Scientist: The site on this bacterial thioredoxin is mostly loop, with an exposed tryptophan and other nonpolar groups lying among backbone atoms and a few charges. How does a helix cover the greasy parts while satisfying the polar ones? I have a 71-residue minibinder to start from.

The target is MSDKIANLTNDTFKSTISSATPTLVDFWAPWCGPCKAIAPILEELATELDGKVKITKVNVDDNDAISAEYGIRAIPTMLLFKGGQLVEQFVGMQPKASLKEKLLAKI

The starting binder is DEEEKAKAIRIDNLASELQFRVRRRLKREGLDRPEEIDAAFRELYRDVRELAKRGLQREVIALLRELIAAQ

Folding the sequences together gives this model.
Amino acid sequence: MSDKIANLTNDTFKSTISSATPTLVDFWAPWCGPCKAIAPILEELATELDGKVKITKVNVDDNDAISAEYGIRAIPTMLLFKGGQLVEQFVGMQPKASLKEKLLAKI
Amino acid sequence: DEEEKAKAIRIDNLASELQFRVRRRLKREGLDRPEEIDAAFRELYRDVRELAKRGLQREVIALLRELIAAQ
């Protein structure tokens, strides 16, 4: 469990994505193999992009309403928010270099 | 090689998508039995990876896409 990656729930999601700091939200589940494979990549990026992008996650088994609101149809899916607005979506497993490059281009 | 690695990643992503959609559909219908569904998908993951090792990656990808479309 990483101190740098916050687990968002129905109660904390809206306030977190409304932050001035761009926020990446990883939609995942414990049974999802590709979700587990990307987790160490996200841990590395949380350290490398500290202060520039806030990396968070939502467990879809526990937070159905958030997943439904954003039309999540597959996991992992990562949504990038700036000031409460969805500005980018990443569906499926992502290579670290590609994900980092795309995040930096959007912040 | 790089093409085979990309197909393996696609297979894993498709299998995860199928599991997500099956879980959501069955939950919506009141038939959610997460332990049984997850166990069946662990077997599916093993089987699709074995078929991929036997050179059937394209066929596995097509099958998973069909199953996803049926959800």
């Amino acid at each position: 469990m990483s101190d740098k990656i916050a687990n968002l729930t129905n109660d904390t999601f809206k306030s977190t994505i409304s932050s001035a700091t761009p926020t990446l939200v990883d939609f995942w589940a414990p049974w999802c193999g590709p979700c587990k494979a990307i987790a160490p990549i996200l841990e590395e990026l949380a350290t490398e992009l500290d202060g520039k992008v806030k990396i968070t996650k939502v467990n879809v088994d526990d937070n159905d309403a958030i997943s439904a609101e954003y039309g999540i149809r597959a996991i992992p899916t990562m949504l990038l928010f700036k000031g409460g607005q969805l500005v980018e979506q990443f569906v499926g497993m992502q290579p670290k270099a590609s994900l980092k490059e795309k995040l930096l281009a959007k912040i | 090689d790089e093409e085979e690695k990309a197909k393996a990643i696609r297979i894993d992503n498709l299998a995860s998508e199928l599991q997500f959609r099956v879980r959501r559909r069955l939950k919506r219908e009141g038939l959610d039995r997460p332990e049984e569904i997850d166990a069946a998908f662990r077997e599916l993951y093993r089987d699709v990876r074995e078929l991929a090792k036997r050179g059937l990656q394209r066929e596995v990808i097509a099958l998973l896409r069909e199953l996803i479309a049926a959800q």

Colleague: It uses mainly its first helix. Binder F20 lies against the target's W31, V60 and the loop from I72 to I75, while S16, R21 and R24 hydrogen-bond to that loop's backbone. Binder R23 and K27 pair with the target's D61 and D64. All structures and outcomes here are computed predictions, not measurements. Each design is compared with the template, meaning the best one so far.

Scientist: Compared with the starting template, does R23L improve binding?

Colleague: No, predicted binding declines sharply. R23, on the first helix, rests against the target's W31 and forms a salt bridge with its D61. Leucine could offer a nonpolar surface but has neither the reach nor the charge, which may be why the binder can no longer be placed reliably.

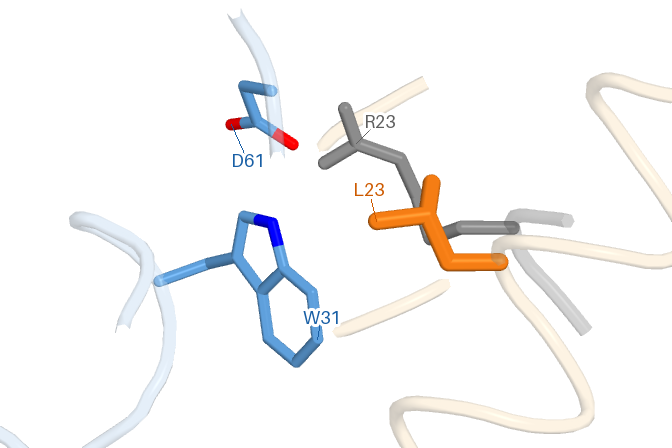
R23L beside target W31 and D61, with the old side chain gray, the new one orange and target residues blue. The close-ups each come from a single predicted structure, whose polar contacts are dashed; some don't hold up in repeat predictions, and the text doesn't count them.

Scientist: Is R24F likely to strengthen binding?

Colleague: No, it is probably neutral. The arginine's hydrogen bond to the backbone of target I72 gives way to a ring contact with target A68. Binder K27 trades its salt bridge with D64 for a bond to the D61 backbone, I9 leaves target M93, and S16 loses its bond to target I75. Gains and losses seem to cancel, and the template keeps R24.

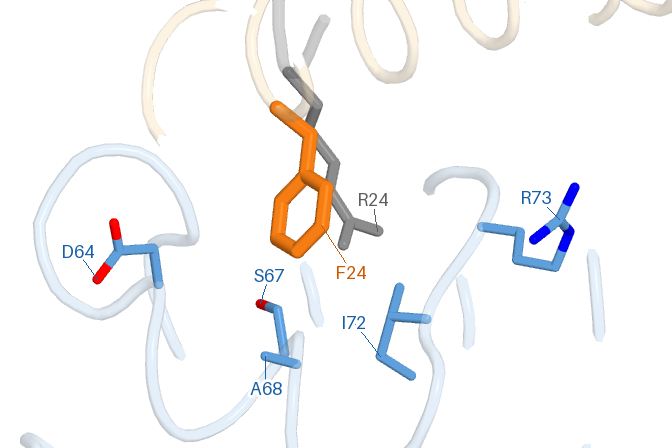
R24F with target D64, S67, A68, I72 and R73.

Scientist: What is the expected affinity change for E17W?

Colleague: A large predicted decrease. E17 lies against the target's A74, next to R73, and with tryptophan there no dependable binding mode emerges. The indole may be too bulky, and it removes a negative charge from a positive neighborhood.

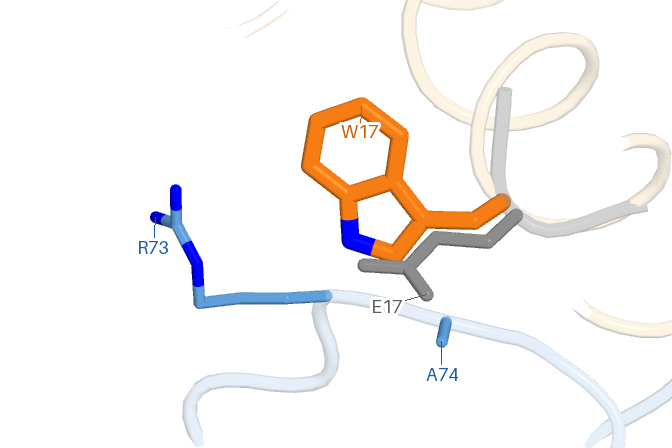
E17W near target R73 and A74.

Scientist: Does Q19R raise, lower or preserve binding?

Colleague: It lowers predicted binding severely. Q19 touches the target's W31, whereas the arginine version has no well-defined position on the target. Arginine often suits an aromatic ring, but here it may be too long, or unwelcome one turn from the binder's own R23.

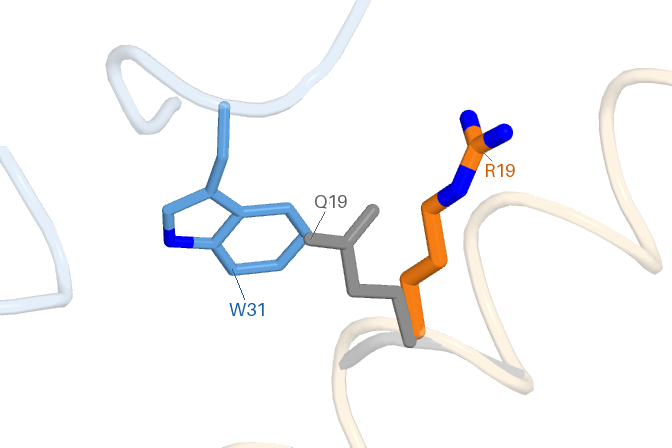
Q19R next to target W31.

Scientist: Could N13D cost the binder some of its grip?

Colleague: No, the modelled grip tightens. N13 only grazes the target's P34, G92 and M93. Aspartate settles against G92 and M93 and hydrogen-bonds to the M93 backbone. A carboxylate is a good acceptor for an exposed backbone NH, which plausibly explains the gain. N13D joins the template.

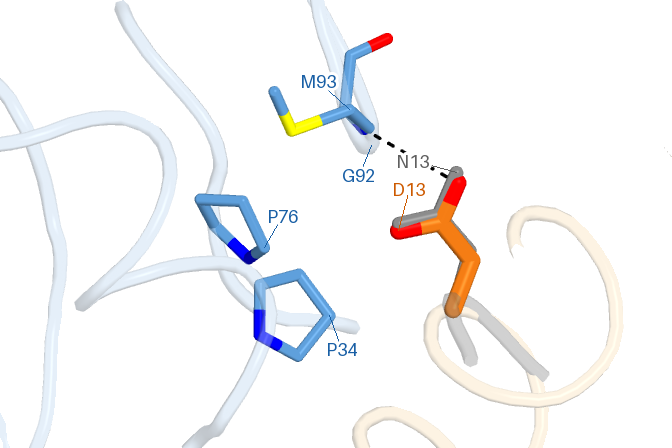
N13D among target P34, P76, G92 and M93.

Scientist: Would ordering Q19E give me a better binder than I have now?

Colleague: No, a worse one by prediction. Glutamate touches the target's W31 just as glutamine does, so the contacts don't explain it. Perhaps a negative charge is poorly accommodated beside the electron-rich ring.

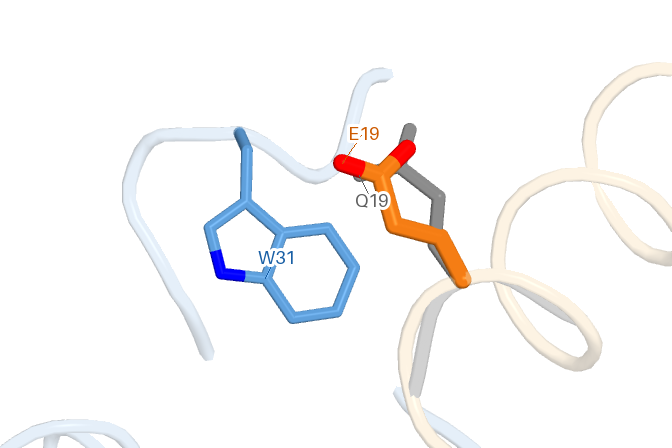
Q19E next to target W31.

Scientist: Against the template, does S16I improve binding?

Colleague: No, computed binding falls steeply. S16 sits against the target's P34 and hydrogen-bonds to the backbone of its I75. With isoleucine the model finds no convincing complex. I infer that the helix runs too close to the target here for a branched side chain.

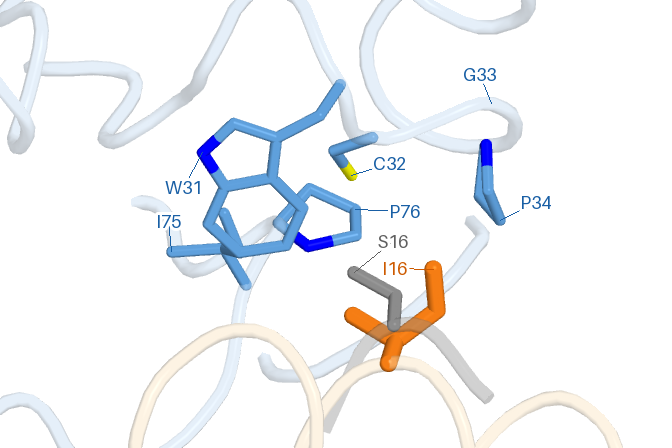
S16I with target W31, C32, G33, P34, I75 and P76.

Scientist: Is Q19S likely to strengthen binding?

Colleague: Yes, the prediction is stronger binding. Serine keeps the contact with the target's W31 and adds no new partner. A short, uncharged side chain may let the helix sit more comfortably against the ring. The template now carries N13D and Q19S.

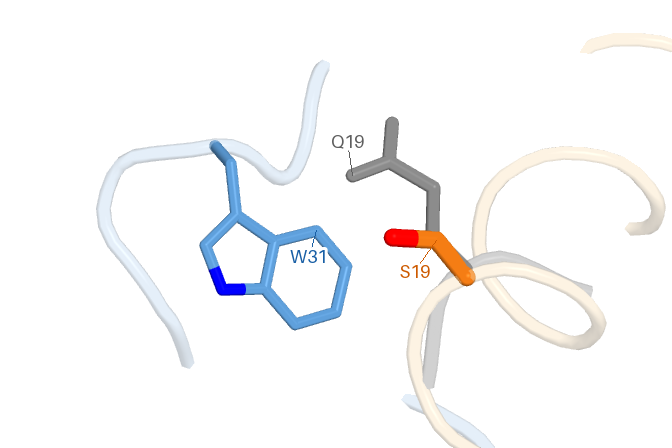
Q19S next to target W31.

Scientist: What affinity change should I expect from A40V?

Colleague: A predicted decrease. Position 40 is on the second helix, and neither residue makes lasting contact with the target. However, binder K27 loses the hydrogen bond to the target's D61 backbone that it has in the current template. Valine is bulkier and less suited to helices, so it may shift the scaffold.

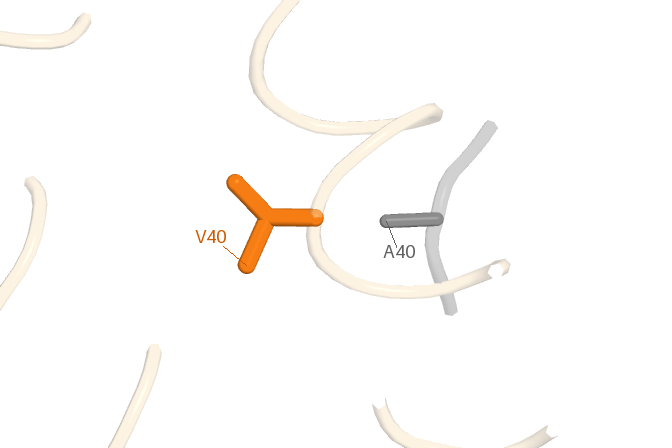
A40V, with the old binder laid onto the new pose and no target residue close enough to draw.

Scientist: Does S19I raise, lower or preserve binding?

Colleague: It lowers it greatly in the model. Isoleucine still touches the target's W31, but binder S16 loses its hydrogen bond to the target's I75 backbone, suggesting that the branched side chain displaces the helix. Since serine also outdoes glutamine, glutamate and arginine, small size seems to matter more here than a greasy surface.

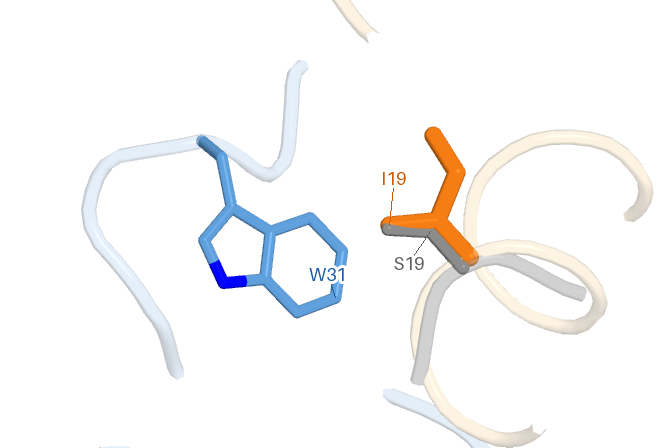
S19I next to target W31.

Scientist: Could I9V loosen the grip?

Colleague: No, the predicted grip stays about as before. Both residues reach the target's M93 from the early part of the first helix, so this nonpolar contact apparently tolerates one less carbon. The template retains I9.

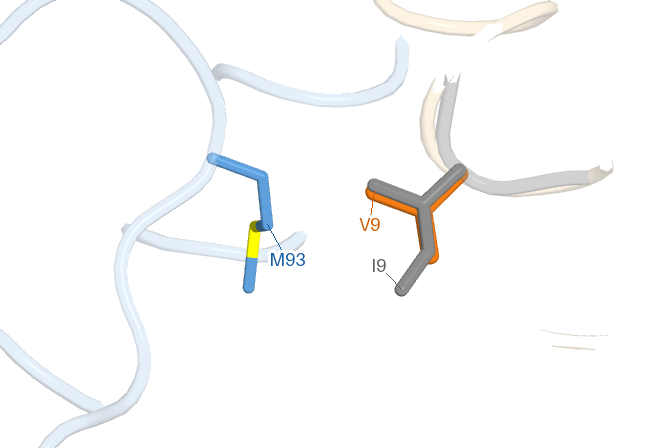
I9V beside target M93.

Scientist: Would I get a better binder by ordering E17L?

Colleague: No, it is predicted to be far worse. Glutamate's contact with the target's A74 gives way to an uncertain placement of the whole binder. Leucine is much smaller than tryptophan, so bulk alone is an unlikely explanation. Both replacements remove a carboxylate near target R73.

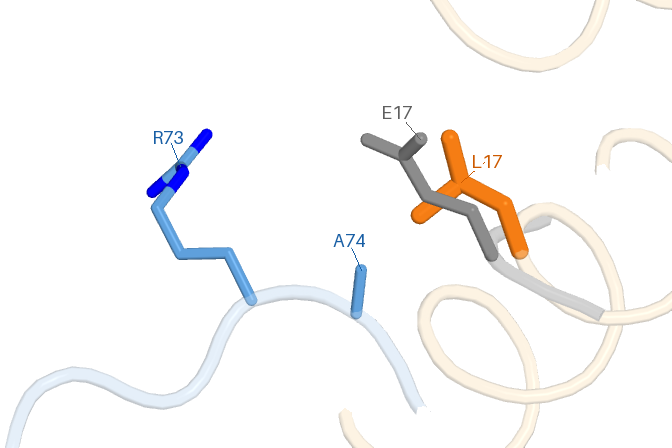
E17L near target R73 and A74.

Scientist: Does R24M bind better than the template?

Colleague: No, predicted binding drops a long way. Methionine cannot make the arginine's hydrogen bond to the target's I72 backbone, and it finds no steady contact instead. Phenylalanine also gives up that bond but reaches target A68, so the position seems to need some hold on the target.

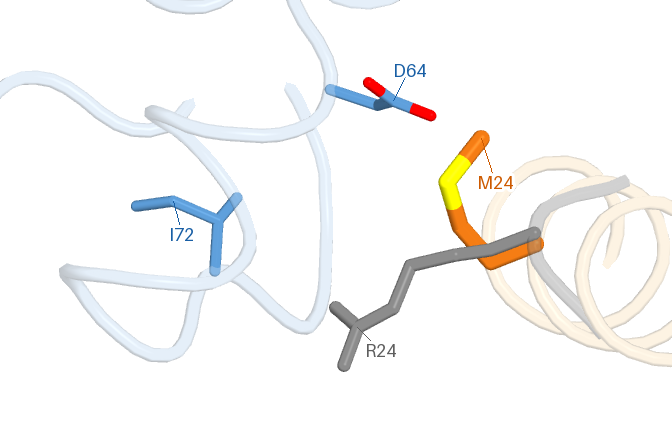
R24M with target D64 and I72.

Scientist: Is S16A likely to strengthen binding?

Colleague: Yes, that is the prediction. Alanine keeps the contact with the target's P34 while giving up the hydrogen bond to its I75 backbone. It favors helices and has no hydroxyl to strip of water, which may outweigh the loss. Taken with isoleucine, this suggests that fit matters more than the bond. S16A joins N13D and Q19S in the template.

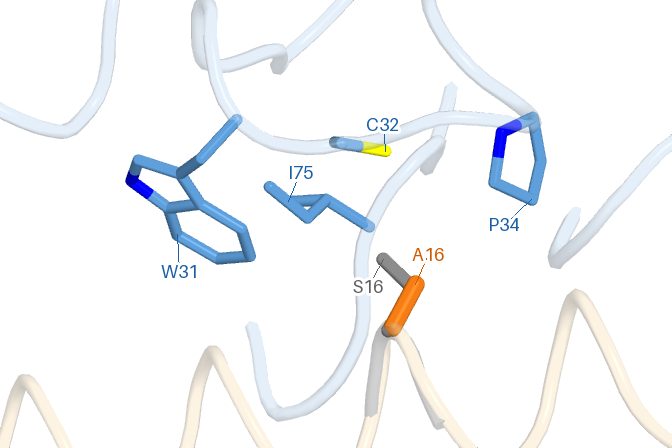
S16A with target W31, C32, P34 and I75.

Scientist: What is the expected change in affinity with K53A?

Colleague: A large computed decrease. Neither lysine nor alanine at this second-helix position stays in touch with the target, so the contacts offer no explanation. An effect on the binder's fold or overall charge is possible.

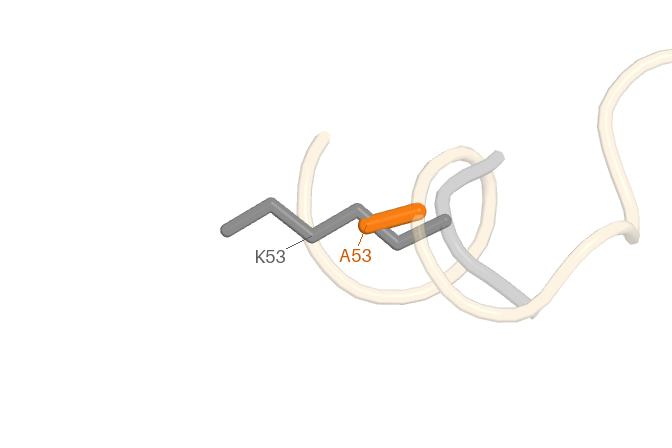
K53A, with no target residue close enough to draw.

Scientist: Is binding raised, lowered or preserved by D12G?

Colleague: Lowered, and heavily, according to the prediction. In the template D12 leans on the target's P34, and with glycine the binder's position becomes doubtful. Glycine removes that side chain and tends to loosen helices, and either effect could be responsible.

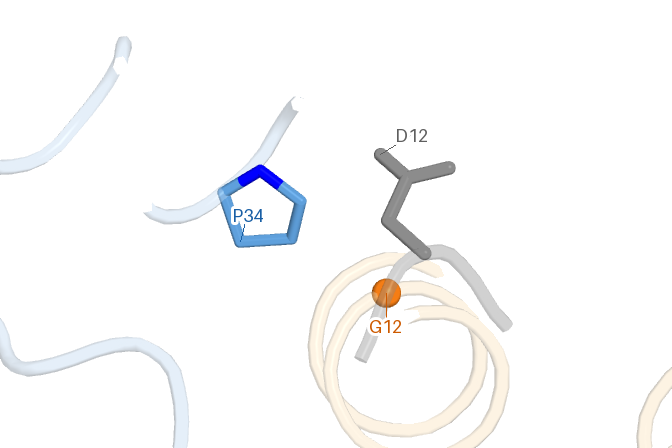
D12G near target P34, with the variant laid onto the earlier design's pose.

Scientist: Could K7R cost any grip?

Colleague: No, the modelled grip is essentially unchanged. Position 7 is on the first helix but has no persistent target contact with either residue, and the positive charge is conserved. The template keeps K7.

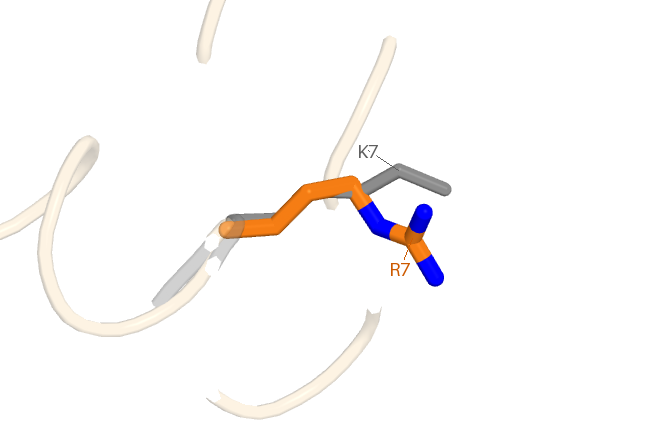
K7R, with no target residue close enough to draw.

Scientist: Would ordering Y45F get me a better binder?

Colleague: No, a much worse one is expected. Y45, on the second helix, only brushes the target's W31, yet without its hydroxyl the model cannot settle on a complex. So light a contact doesn't explain that, though the hydroxyl might help organize the binder's surface.

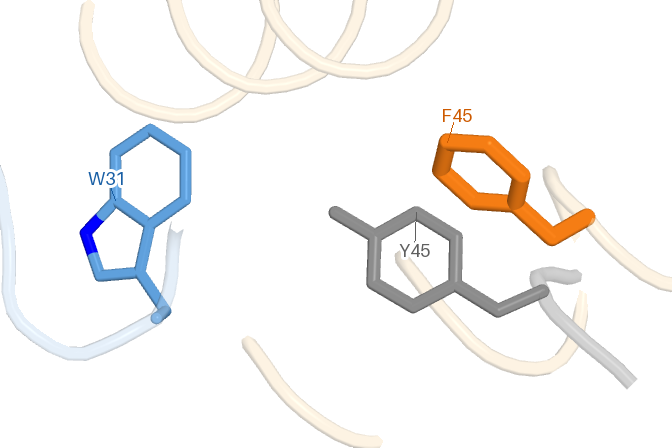
Y45F near target W31, with the variant laid onto the earlier design's pose.

Scientist: Relative to the template, does E17Q improve binding?

Colleague: No, predicted binding declines, though less drastically than with tryptophan or leucine. Glutamine keeps the contact with the target's A74 and nearly the same shape, which points to charge. Glutamate may ease the repulsion between binder R21 and target R73, although no salt bridge to the target appears for it.

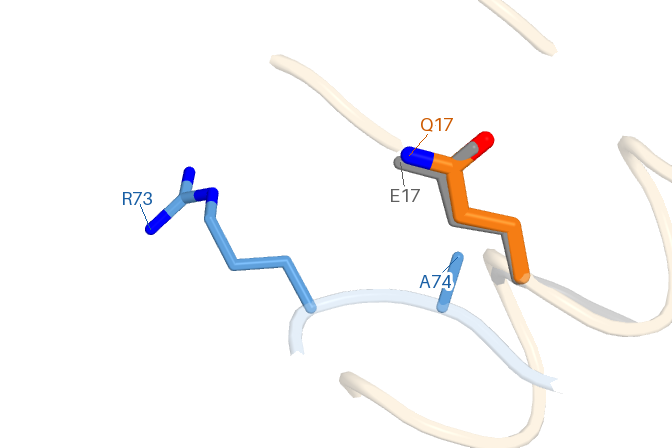
E17Q near target R73 and A74.

Scientist: Which design comes out best overall?

Colleague: The one carrying N13D, S16A and Q19S. It is predicted to bind far better than the start, with a confidently modelled interface.

Its sequence is DEEEKAKAIRIDDLAAELSFRVRRRLKREGLDRPEEIDAAFRELYRDVRELAKRGLQREVIALLRELIAAQ

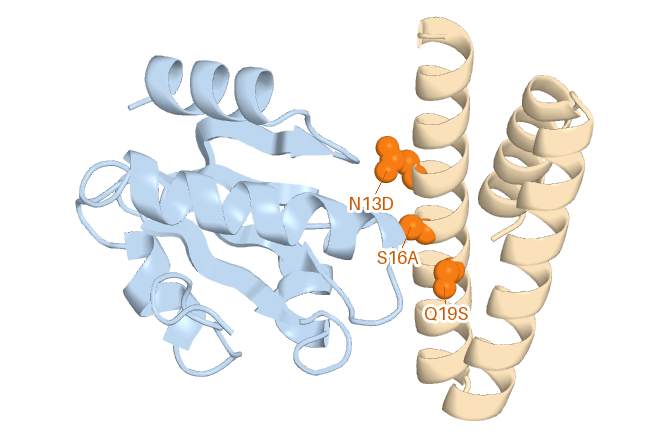
The whole final complex, with the target pale blue, the binder pale orange and side chains that differ from the start as orange spheres.

Scientist: So what does this target want from a binder?

Colleague: The predictions favor a helix that lies close to its loops. Binder F20, never itself replaced, forms the nonpolar center against target W31, V60 and I72 to I75. Nearby, small residues do best: alanine at 16 against target P34, and serine at 19 against W31. Either isoleucine or valine at 9 covers target M93.

Around that center, they favor aspartate at 13 for the target's M93 backbone, D12 against its P34, and glutamate at 17 by its A74. Binder R21 and R24 bond to the backbone of target R73 and I72, with phenylalanine an even trade at 24. K27 engages target D61 and D64. R23 is favored over leucine and stays against W31, although its salt bridge is absent from the final model.

They argue against bulky side chains at 16 and 19, removing the charge at 17, glycine at 12 and methionine at 24. They also favor keeping A40, Y45 and K53 on the second helix, where replacements weaken predicted binding despite little or no contact with the target.